User: What surface does this nanobody cover on its target, erythronate-4-phosphate dehydrogenase from Gammaproteobacteria?

Target: MKILVDENMPYARDLFSRLGEVTAVPGRPIPVAQLADADALMVRSVTKVNESLLAGKPIKFVGTATAGTDHVDEAWLKQAGIGFFRCTWL

Starting binder: QVQLVETGGGLVQPGGSLKLSCAASGSIDDDYLVGWYRQAPGKQRELVATMLSPNVIISEDSVKGRFTISRDNAKNTVYLQMNSLKPEDTAVYYCNAIAFDDDYYDYWGQGTQVTVSS

Here is the predicted structure of the unmutated complex.
Amino acid sequence: MKILVDENMPYARDLFSRLGEVTAVPGRPIPVAQLADADALMVRSVTKVNESLLAGKPIKFVGTATAGTDHVDEAWLKQAGIGFFRCTWL
Amino acid sequence: QVQLVETGGGLVQPGGSLKLSCAASGSIDDDYLVGWYRQAPGKQRELVATMLSPNVIISEDSVKGRFTISRDNAKNTVYLQMNSLKPEDTAVYYCNAIAFDDDYYDYWGQGTQVTVSS
Repeated sequence: MKILVDENMPYARDLFSRLGEVTAVPGRPIPVAQLADADALMVRSVTKVNESLLAGKPIKFVGTATAGTDHVDEAWLKQAGIGFFRCTWL
Repeated sequence: QVQLVETGGGLVQPGGSLKLSCAASGSIDDDYLVGWYRQAPGKQRELVATMLSPNVIISEDSVKGRFTISRDNAKNTVYLQMNSLKPEDTAVYYCNAIAFDDDYYDYWGQGTQVTVSS
């Protein structure tokens, strides 16, 4: 499982490395080449998550380490069958 | 501060079922990341299943459709239902819980043995 993590989430690499291969990436912009084969994406509010970012990608779930979720189109994620979770403890 | 105790392991025939329980000594709520790991002799500990949220569960491919992680926060207990067991599932199964407070805290149980053999 390939997991992309925003490079400015200091504990996320250690936490998610037990789940798969973790790559730290910039949040604005997220590298399109790395999204092409990624299974998961962990973001902060600087990354807008929507159809234009993720349509046609193999992403299975998205997580955010933010209190708010205005940067995430949750309705589209649900429609696309992509799991979404919020974790404020990162 | 949190102690985790696994129960429910044992010897079972191939195709059988077991349900593992992980009792926590303190309150574990949805802010804890809970999971099950296993370690077979001579192998590294590997993820079995983890619950990132009620709606986001990650499982190892070899157990998908056979193993189900669940939690009961009122009982401070995490479960692993194991169906259609195979000899390759033989391992020590560990409960894990992760909390964050200034740094992250990684809690592990002592493990319970599961042996699948005819």

Model: It covers a largely hydrophobic patch, including the target's helical Leu15, Phe16 and Leu19, strand residues Phe61 and Phe85, and loop residues Tyr11 and Trp89. Target Arg18 adds a positive charge on the helix. Numbering runs sequentially along each chain, without an antibody scheme. All structures and binding effects here are predicted rather than measured.

User: Each round mutates the parent, the best binder so far. What does lysine in place of Ala99 do?

Model: Ala99, in CDR3, has no stable contact with the target. The mutation is predicted to be neutral and is not kept. Lysine finds no partner either, which may explain why, although binder Leu52 now touches target Trp89 and binder Phe100 reaches target Leu90.

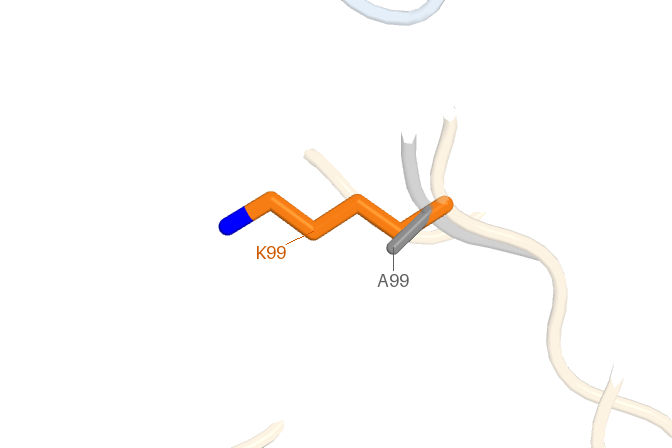
Lysine in place of Ala99, old side chain gray and new orange, with no target residue (blue in close-ups) near enough to draw. The close-ups each come from a single predicted structure, whose polar contacts are dashed; the text counts only contacts that most of the models share.

User: And glutamine in place of Asn96, with lysine in place of Phe100?

Model: In CDR3, Asn96 hydrogen-bonds to target Arg18, and Phe100 rests against target Tyr11 and Trp89. The pair is a large predicted loss and is dropped. No reliable pose emerges. A longer amide may misplace the hydrogen bond, and lysine may suit aromatic neighbors poorly, but their effects cannot be separated.

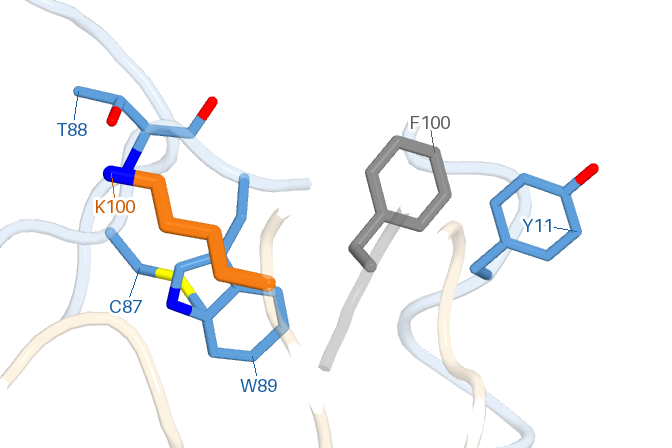
Lysine in place of Phe100, with target Tyr11, Cys87, Thr88 and Trp89.

User: What about glutamate in place of Asp31?

Model: Asp31, in CDR1, only grazes target Trp89. This scores level with the parent, which stays. Glutamate makes a backbone hydrogen bond with that tryptophan, apparently worth little at the interface's edge.

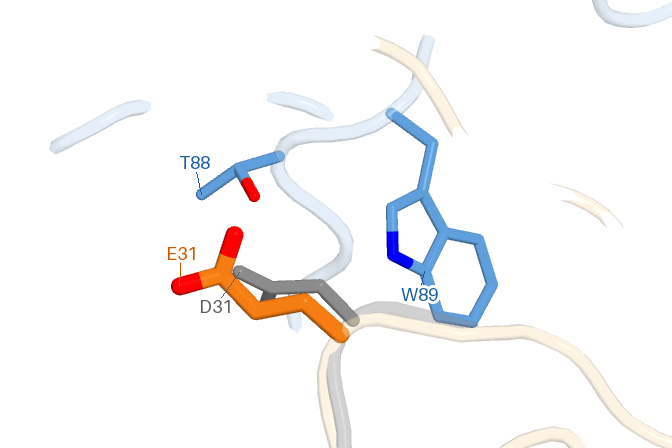
Glutamate in place of Asp31, beside target Thr88 and Trp89.

User: Proline in place of Asp31, plus phenylalanine in place of Ile98?

Model: Asp31 skims target Trp89, while Ile98 in CDR3 lies against target Leu15 and Arg18. The variant is less likely to bind, by the model, and is set aside. Its placement is uncertain. Proline could constrain CDR1, or the ring could crowd the target helix.

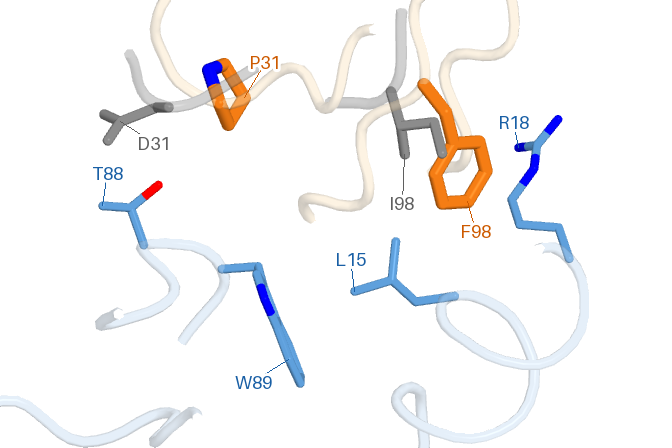
Proline in place of Asp31 and phenylalanine in place of Ile98, with target Leu15, Arg18, Thr88 and Trp89.

User: How does threonine in place of Val56 fare?

Model: Val56, in CDR2, sits on the target's strands at Phe61, Gly83, Phe84 and Phe85. The mutation is predicted to be deleterious, so valine stays. There is no dependable pose, but threonine is nearly valine's shape, suggesting that the cost is a hydroxyl on a nonpolar surface.

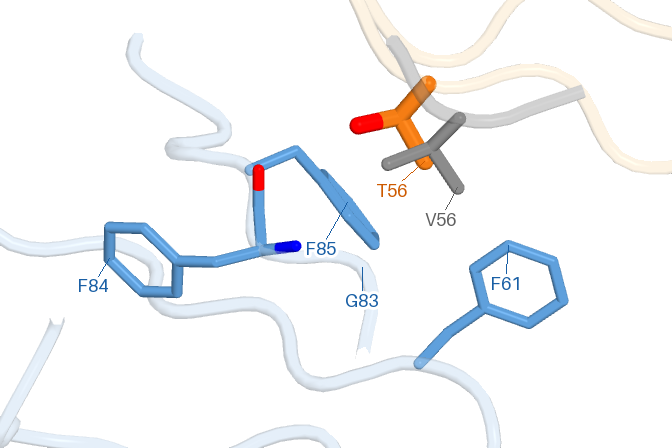
Threonine in place of Val56, with target Phe61, Gly83, Phe84 and Phe85.

User: Aspartate in place of Ile98, together with arginine in place of Phe100?

Model: Ile98 contacts target Leu15 and Arg18, and Phe100 contacts target Tyr11 and Trp89. This scores far below the parent and is discarded. The model cannot settle on a complex. Aspartate might seem a partner for the target's arginine, but burying either new charge probably costs more than it returns.

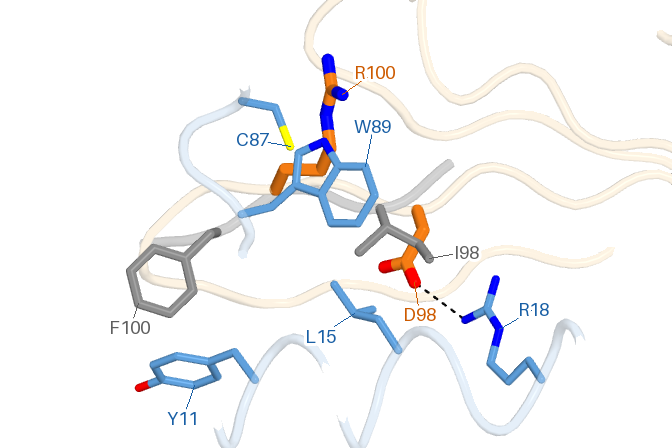
Aspartate in place of Ile98 and arginine in place of Phe100, with target Tyr11, Leu15, Arg18 and Trp89.

User: What of leucine in place of Phe100?

Model: The old ring meets target Tyr11 and Trp89. Leucine brings a predicted loss and is not kept. With no trustworthy pose, one can only infer that, in this loop, a smaller aliphatic group replaces the aromatic packing poorly.

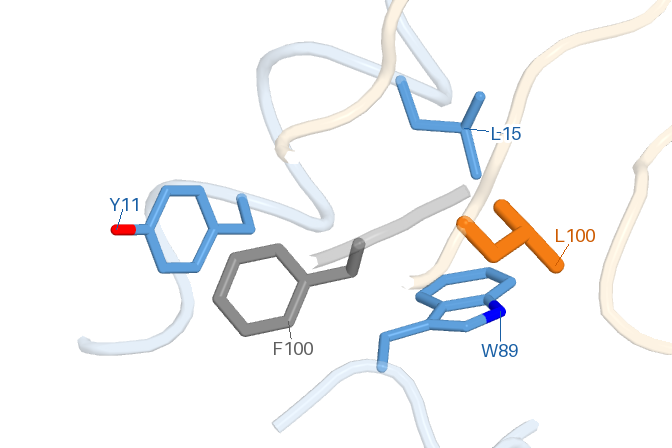
Leucine in place of Phe100, near target Tyr11, Leu15 and Trp89.

User: And valine in place of Ile58?

Model: Ile58, in CDR2, touches target Met1 and Phe61. The mutation is predicted to be beneficial, and this design becomes the parent. Valine keeps those contacts, while binder Leu52 gains target Leu19. Trimming a carbon may let CDR2 settle more closely.

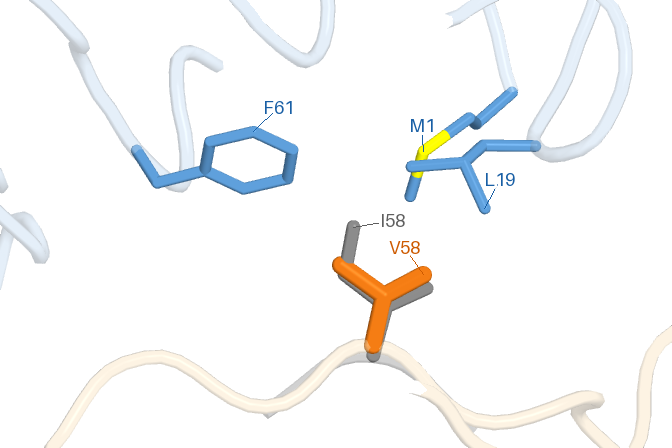
Valine in place of Ile58, with target Met1, Leu19 and Phe61.

User: What does isoleucine in place of Leu52 do?

Model: Leu52, in CDR2, nestles among target Phe16, Leu19, Phe61 and Phe85. The variant scores below the parent, so leucine stays. Isoleucine loses target Phe16 and keeps the rest. Branching nearer the backbone probably fits this hollow less well, despite the equal size.

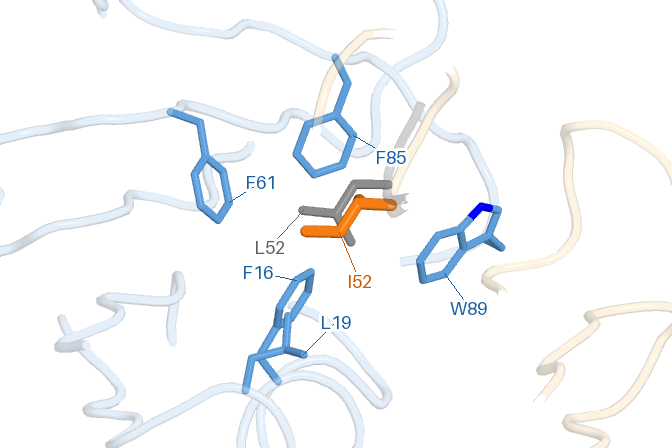
Isoleucine in place of Leu52, among target Phe16, Leu19, Phe61 and Phe85.

User: Leucine in place of Phe100, with glycine in place of Asp102?

Model: In this parent's CDR3, Phe100 leans on target Trp89 and Asp102 brushes target Tyr11. The pair is predicted to be neutral and is not adopted. Leucine contacts target Cys87 and makes backbone hydrogen bonds with target Thr88 and Trp89, which glycine just grazes. A more flexible loop may accommodate leucine, though the parent has also changed since leucine appeared alone.

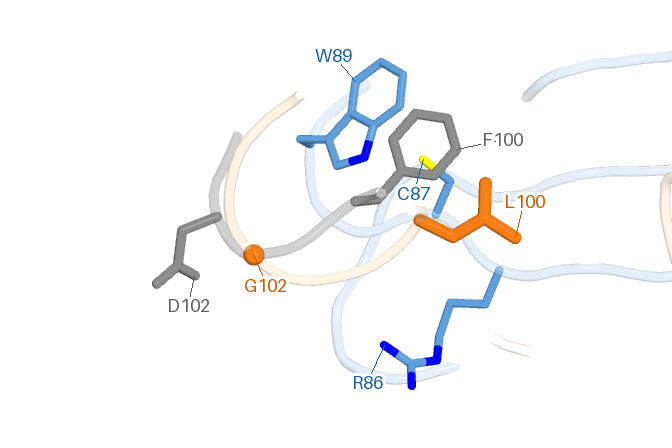
Leucine in place of Phe100 and glycine in place of Asp102, with target Arg86, Cys87 and Trp89.

User: How about asparagine in place of Asp31 and glutamine in place of Leu52?

Model: Asp31 lightly touches target Thr88 and Trp89, while Leu52 meets target Phe16, Leu19, Phe61 and Phe85. The result is a predicted loss, and the parent stands. No pose is convincing. A polar amide in the hydrophobic hollow is the likelier cause, but neither mutation is isolated.

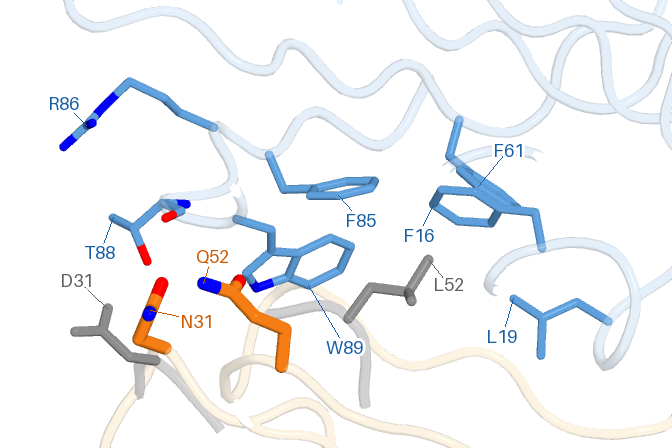
Asparagine in place of Asp31 and glutamine in place of Leu52, with target Phe16, Leu19, Phe61, Phe85 and Trp89.

User: And threonine in place of Ile98?

Model: Here Ile98 lies against target Arg18. The mutation gives a large predicted gain and joins Val58 in the new parent. Threonine contacts target Leu15 and hydrogen-bonds to target Arg18. Binder Asp30 and Leu52 gain backbone hydrogen bonds to target Thr88 and Trp89 respectively, and binder Ser53 meets target Phe85, while binder Phe100 gives up its packing against target Trp89. Threonine probably suits this mixed site by offering a methyl to the leucine and an uncharged hydroxyl to the arginine.

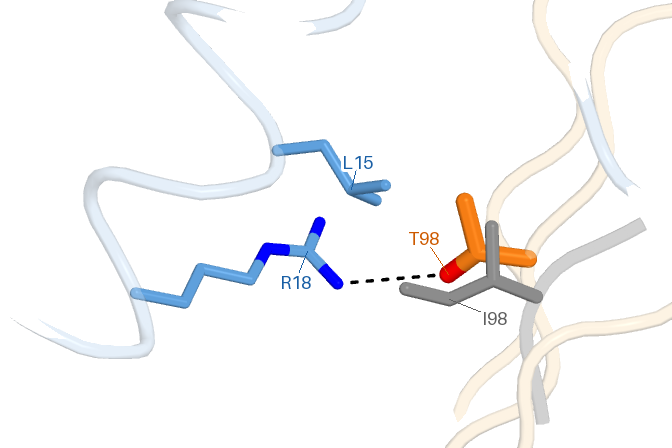
Threonine in place of Ile98, beside target Leu15 and Arg18.

User: Tyrosine in place of Phe100, plus serine in place of Asp101?

Model: Phe100 now contacts target Tyr11 and Leu90 and bonds backbone to backbone with target Trp89. Its neighbor Asp101 has no lasting contact. The variant scores about level with the parent, which stays. Tyrosine preserves those interactions and serine remains free, which probably explains the tie, although binder Val58 loses a contact it has with target Leu19 in the parent.

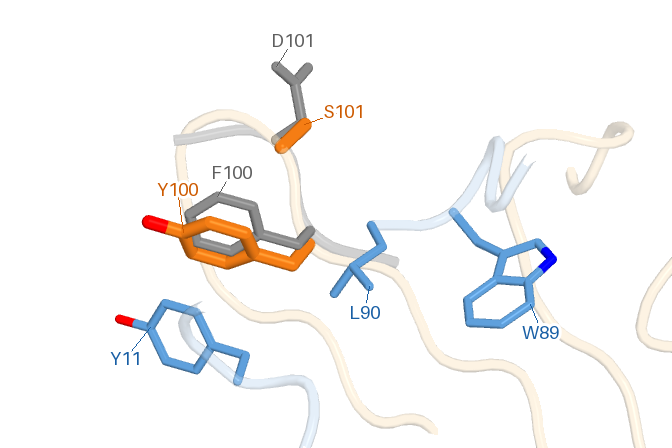
Tyrosine in place of Phe100 and serine in place of Asp101, with target Tyr11, Trp89 and Leu90.

User: Phenylalanine in place of Leu33, with tryptophan in place of Tyr104?

Model: Leu33, in CDR1, touches target Leu15 and Trp89. Tyr104, in CDR3, touches target Tyr11 and hydrogen-bonds to target Arg18. The pair is predicted to be deleterious and is dropped. Phenylalanine adds target Phe16, Phe85, Cys87 and Leu90, and tryptophan shifts to target Leu15 and Trp89. Binder Asp31 and Phe100 gain interactions with target Trp89, but binder Leu52 loses its packing and hydrogen bond there, and binder Asp30 loses its bond to target Thr88. The added bulk may displace better interactions than it creates.

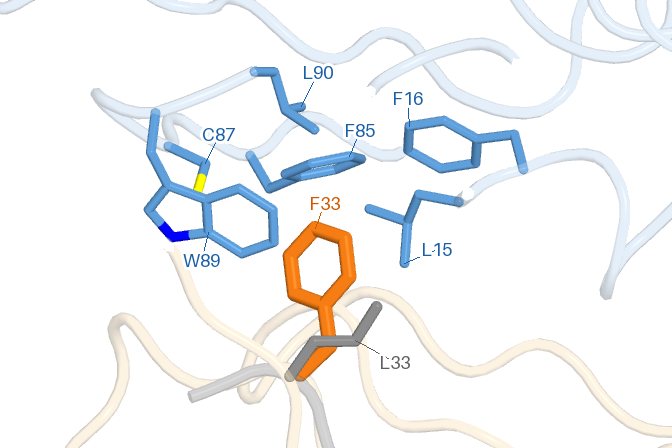
Phenylalanine in place of Leu33, among target Leu15, Phe16, Phe85, Cys87, Trp89 and Leu90.

User: Isoleucine in place of Val58 and leucine in place of Thr98?

Model: Val58 contacts target Met1, Leu19 and Phe61, while Thr98 touches target Leu15 and bonds to target Arg18. This scores far below the parent and is rejected. Leucine touches both of threonine's partners but has no hydrogen bond. Isoleucine and binder Leu52 lose target Leu19, and binder Ser53 loses target Phe85. Given the earlier single mutations, both larger side chains plausibly contribute.

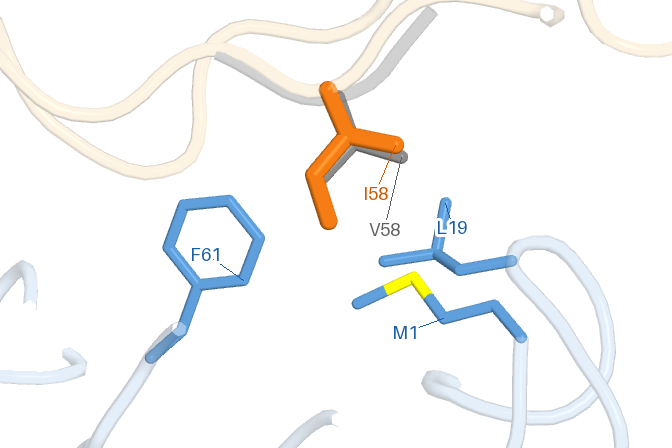
Isoleucine in place of Val58, with target Met1, Leu19 and Phe61.

User: What about tyrosine in place of Phe100 alone?

Model: Phe100 meets target Tyr11 and Leu90 and pairs with the backbone of target Trp89. The mutation is predicted to be neutral, so phenylalanine remains. Those interactions persist, though binder Val58 again loses target Leu19. The added hydroxyl seems to offer nothing here.

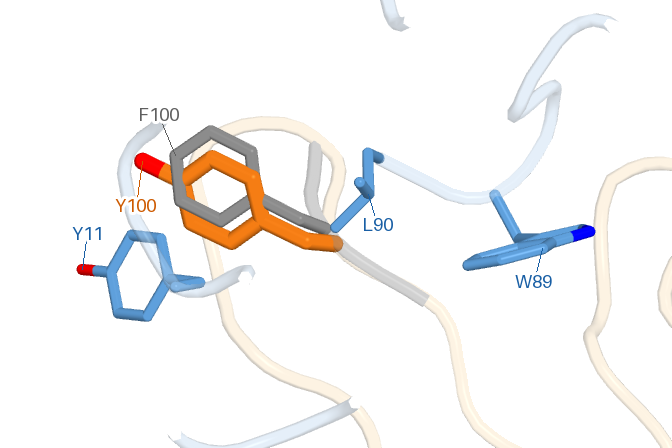
Tyrosine in place of Phe100, with target Tyr11, Trp89 and Leu90.

User: And glutamate in place of Asp31 on this parent?

Model: Asp31 is at the fringe of target Thr88 and Trp89. The variant scores about the same and is not kept. Glutamate touches them just as faintly, so extra length with the same charge apparently matters little.

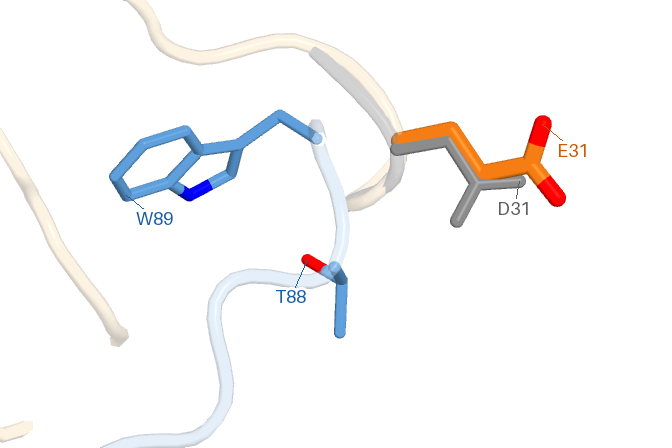
Glutamate in place of Asp31, near target Thr88 and Trp89.

User: Glutamate in place of Asp31, together with leucine in place of Tyr104?

Model: Asp31 grazes target Thr88 and Trp89, while Tyr104 contacts target Tyr11 and bonds to target Arg18. This design is more likely to bind, by the model, and both mutations enter the parent. Glutamate stays peripheral, and leucine has no persistent contact. Since glutamate alone is neutral, the difference points to leucine, at least in this pairing. The contacts do not explain the gain.

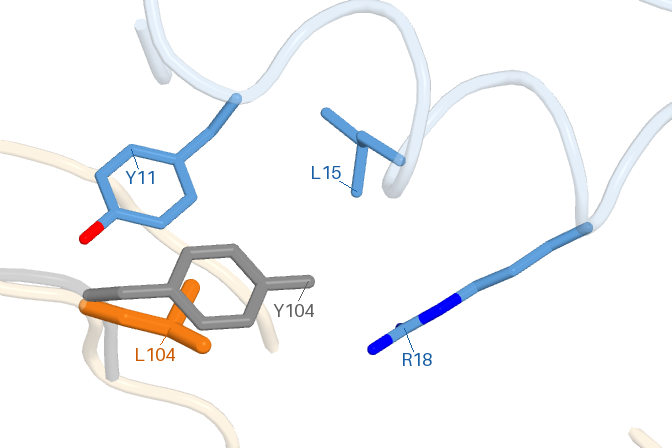
Leucine in place of Tyr104, with target Tyr11, Leu15 and Arg18.

User: Isoleucine in place of Glu31, with tyrosine in place of Phe100?

Model: Glu31 skims target Thr88 and Trp89. Phe100 contacts target Pro10, Tyr11 and Leu90 and bonds to the backbone of target Trp89. The pair is a large predicted loss, so the parent stays. Isoleucine finds no partner, and tyrosine retains only target Tyr11. Binder Tyr32, Asp102 and Leu104 pick up target Trp89, Tyr11 and Asp14 respectively. However, binder Asp30 and Leu52 lose their backbone hydrogen bonds, and binder Leu33 leaves target Trp89. Tyrosine is neutral on the previous parent, so isoleucine or the combination may be unsettling the hold on this target loop.

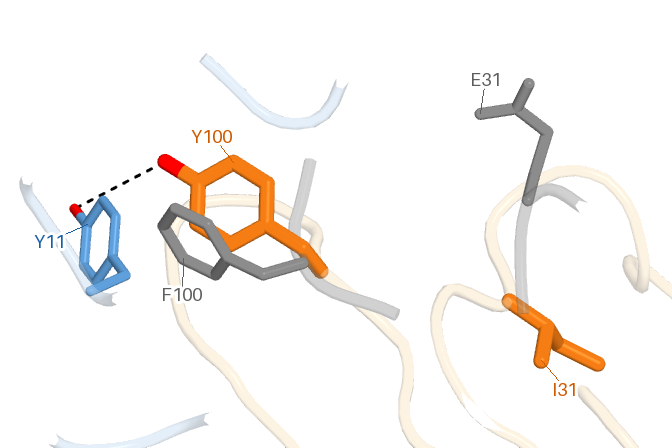
Isoleucine in place of Glu31 and tyrosine in place of Phe100, with target Tyr11.

User: Which design is best overall?

Model: It carries glutamate in place of Asp31, valine in place of Ile58, threonine in place of Ile98 and leucine in place of Tyr104. It scores far above the start, with a confidently predicted interface.

Final binder: QVQLVETGGGLVQPGGSLKLSCAASGSIDDEYLVGWYRQAPGKQRELVATMLSPNVIVSEDSVKGRFTISRDNAKNTVYLQMNSLKPEDTAVYYCNATAFDDDLYDYWGQGTQVTVSS

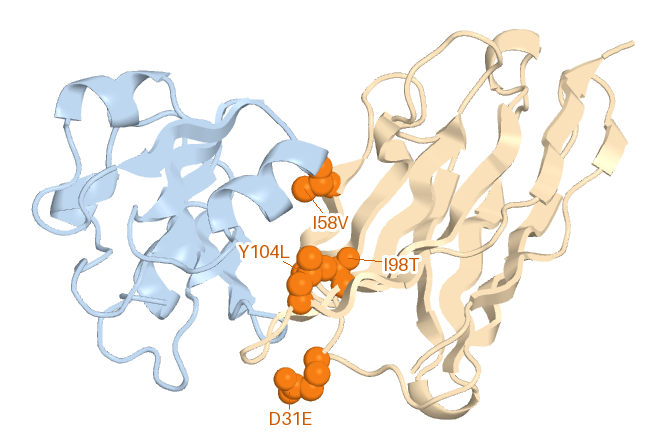
The whole final complex, target pale blue and binder pale orange, with side chains that differ from the start as orange spheres.

User: What does this target want from a binder?

Model: The predictions favor closely fitted aliphatic side chains in CDR2 over the target's Phe61 and Phe85 patch: Leu52, Val56 and Val58. Binder Leu47 and Thr50 cover target Leu19, and binder Leu33 spans target Leu15 and Trp89.

Around target Arg18, they favor a small, uncharged hydrogen-bonding residue, binder Thr98. It works alongside the binder's Asn96 hydrogen bond, Asp106 salt bridge and Tyr37 packing. Binder position 100 generally suits an aromatic ring against target Tyr11 and Leu90, while backbone hydrogen bonds hold target Thr88 and Trp89. Leucine at binder position 104 is favored alongside Glu31, for unclear reasons.

The predictions disfavor a hydroxyl at binder position 56 and branching near the backbone at 52. Less certainly, because the evidence comes from paired mutations, they disfavor charge at 98 or 100, polarity at 52, extra bulk at 33, 96, 98 or 104, and proline or isoleucine at 31. Overall, they reward matching shape and polarity more than adding contacts.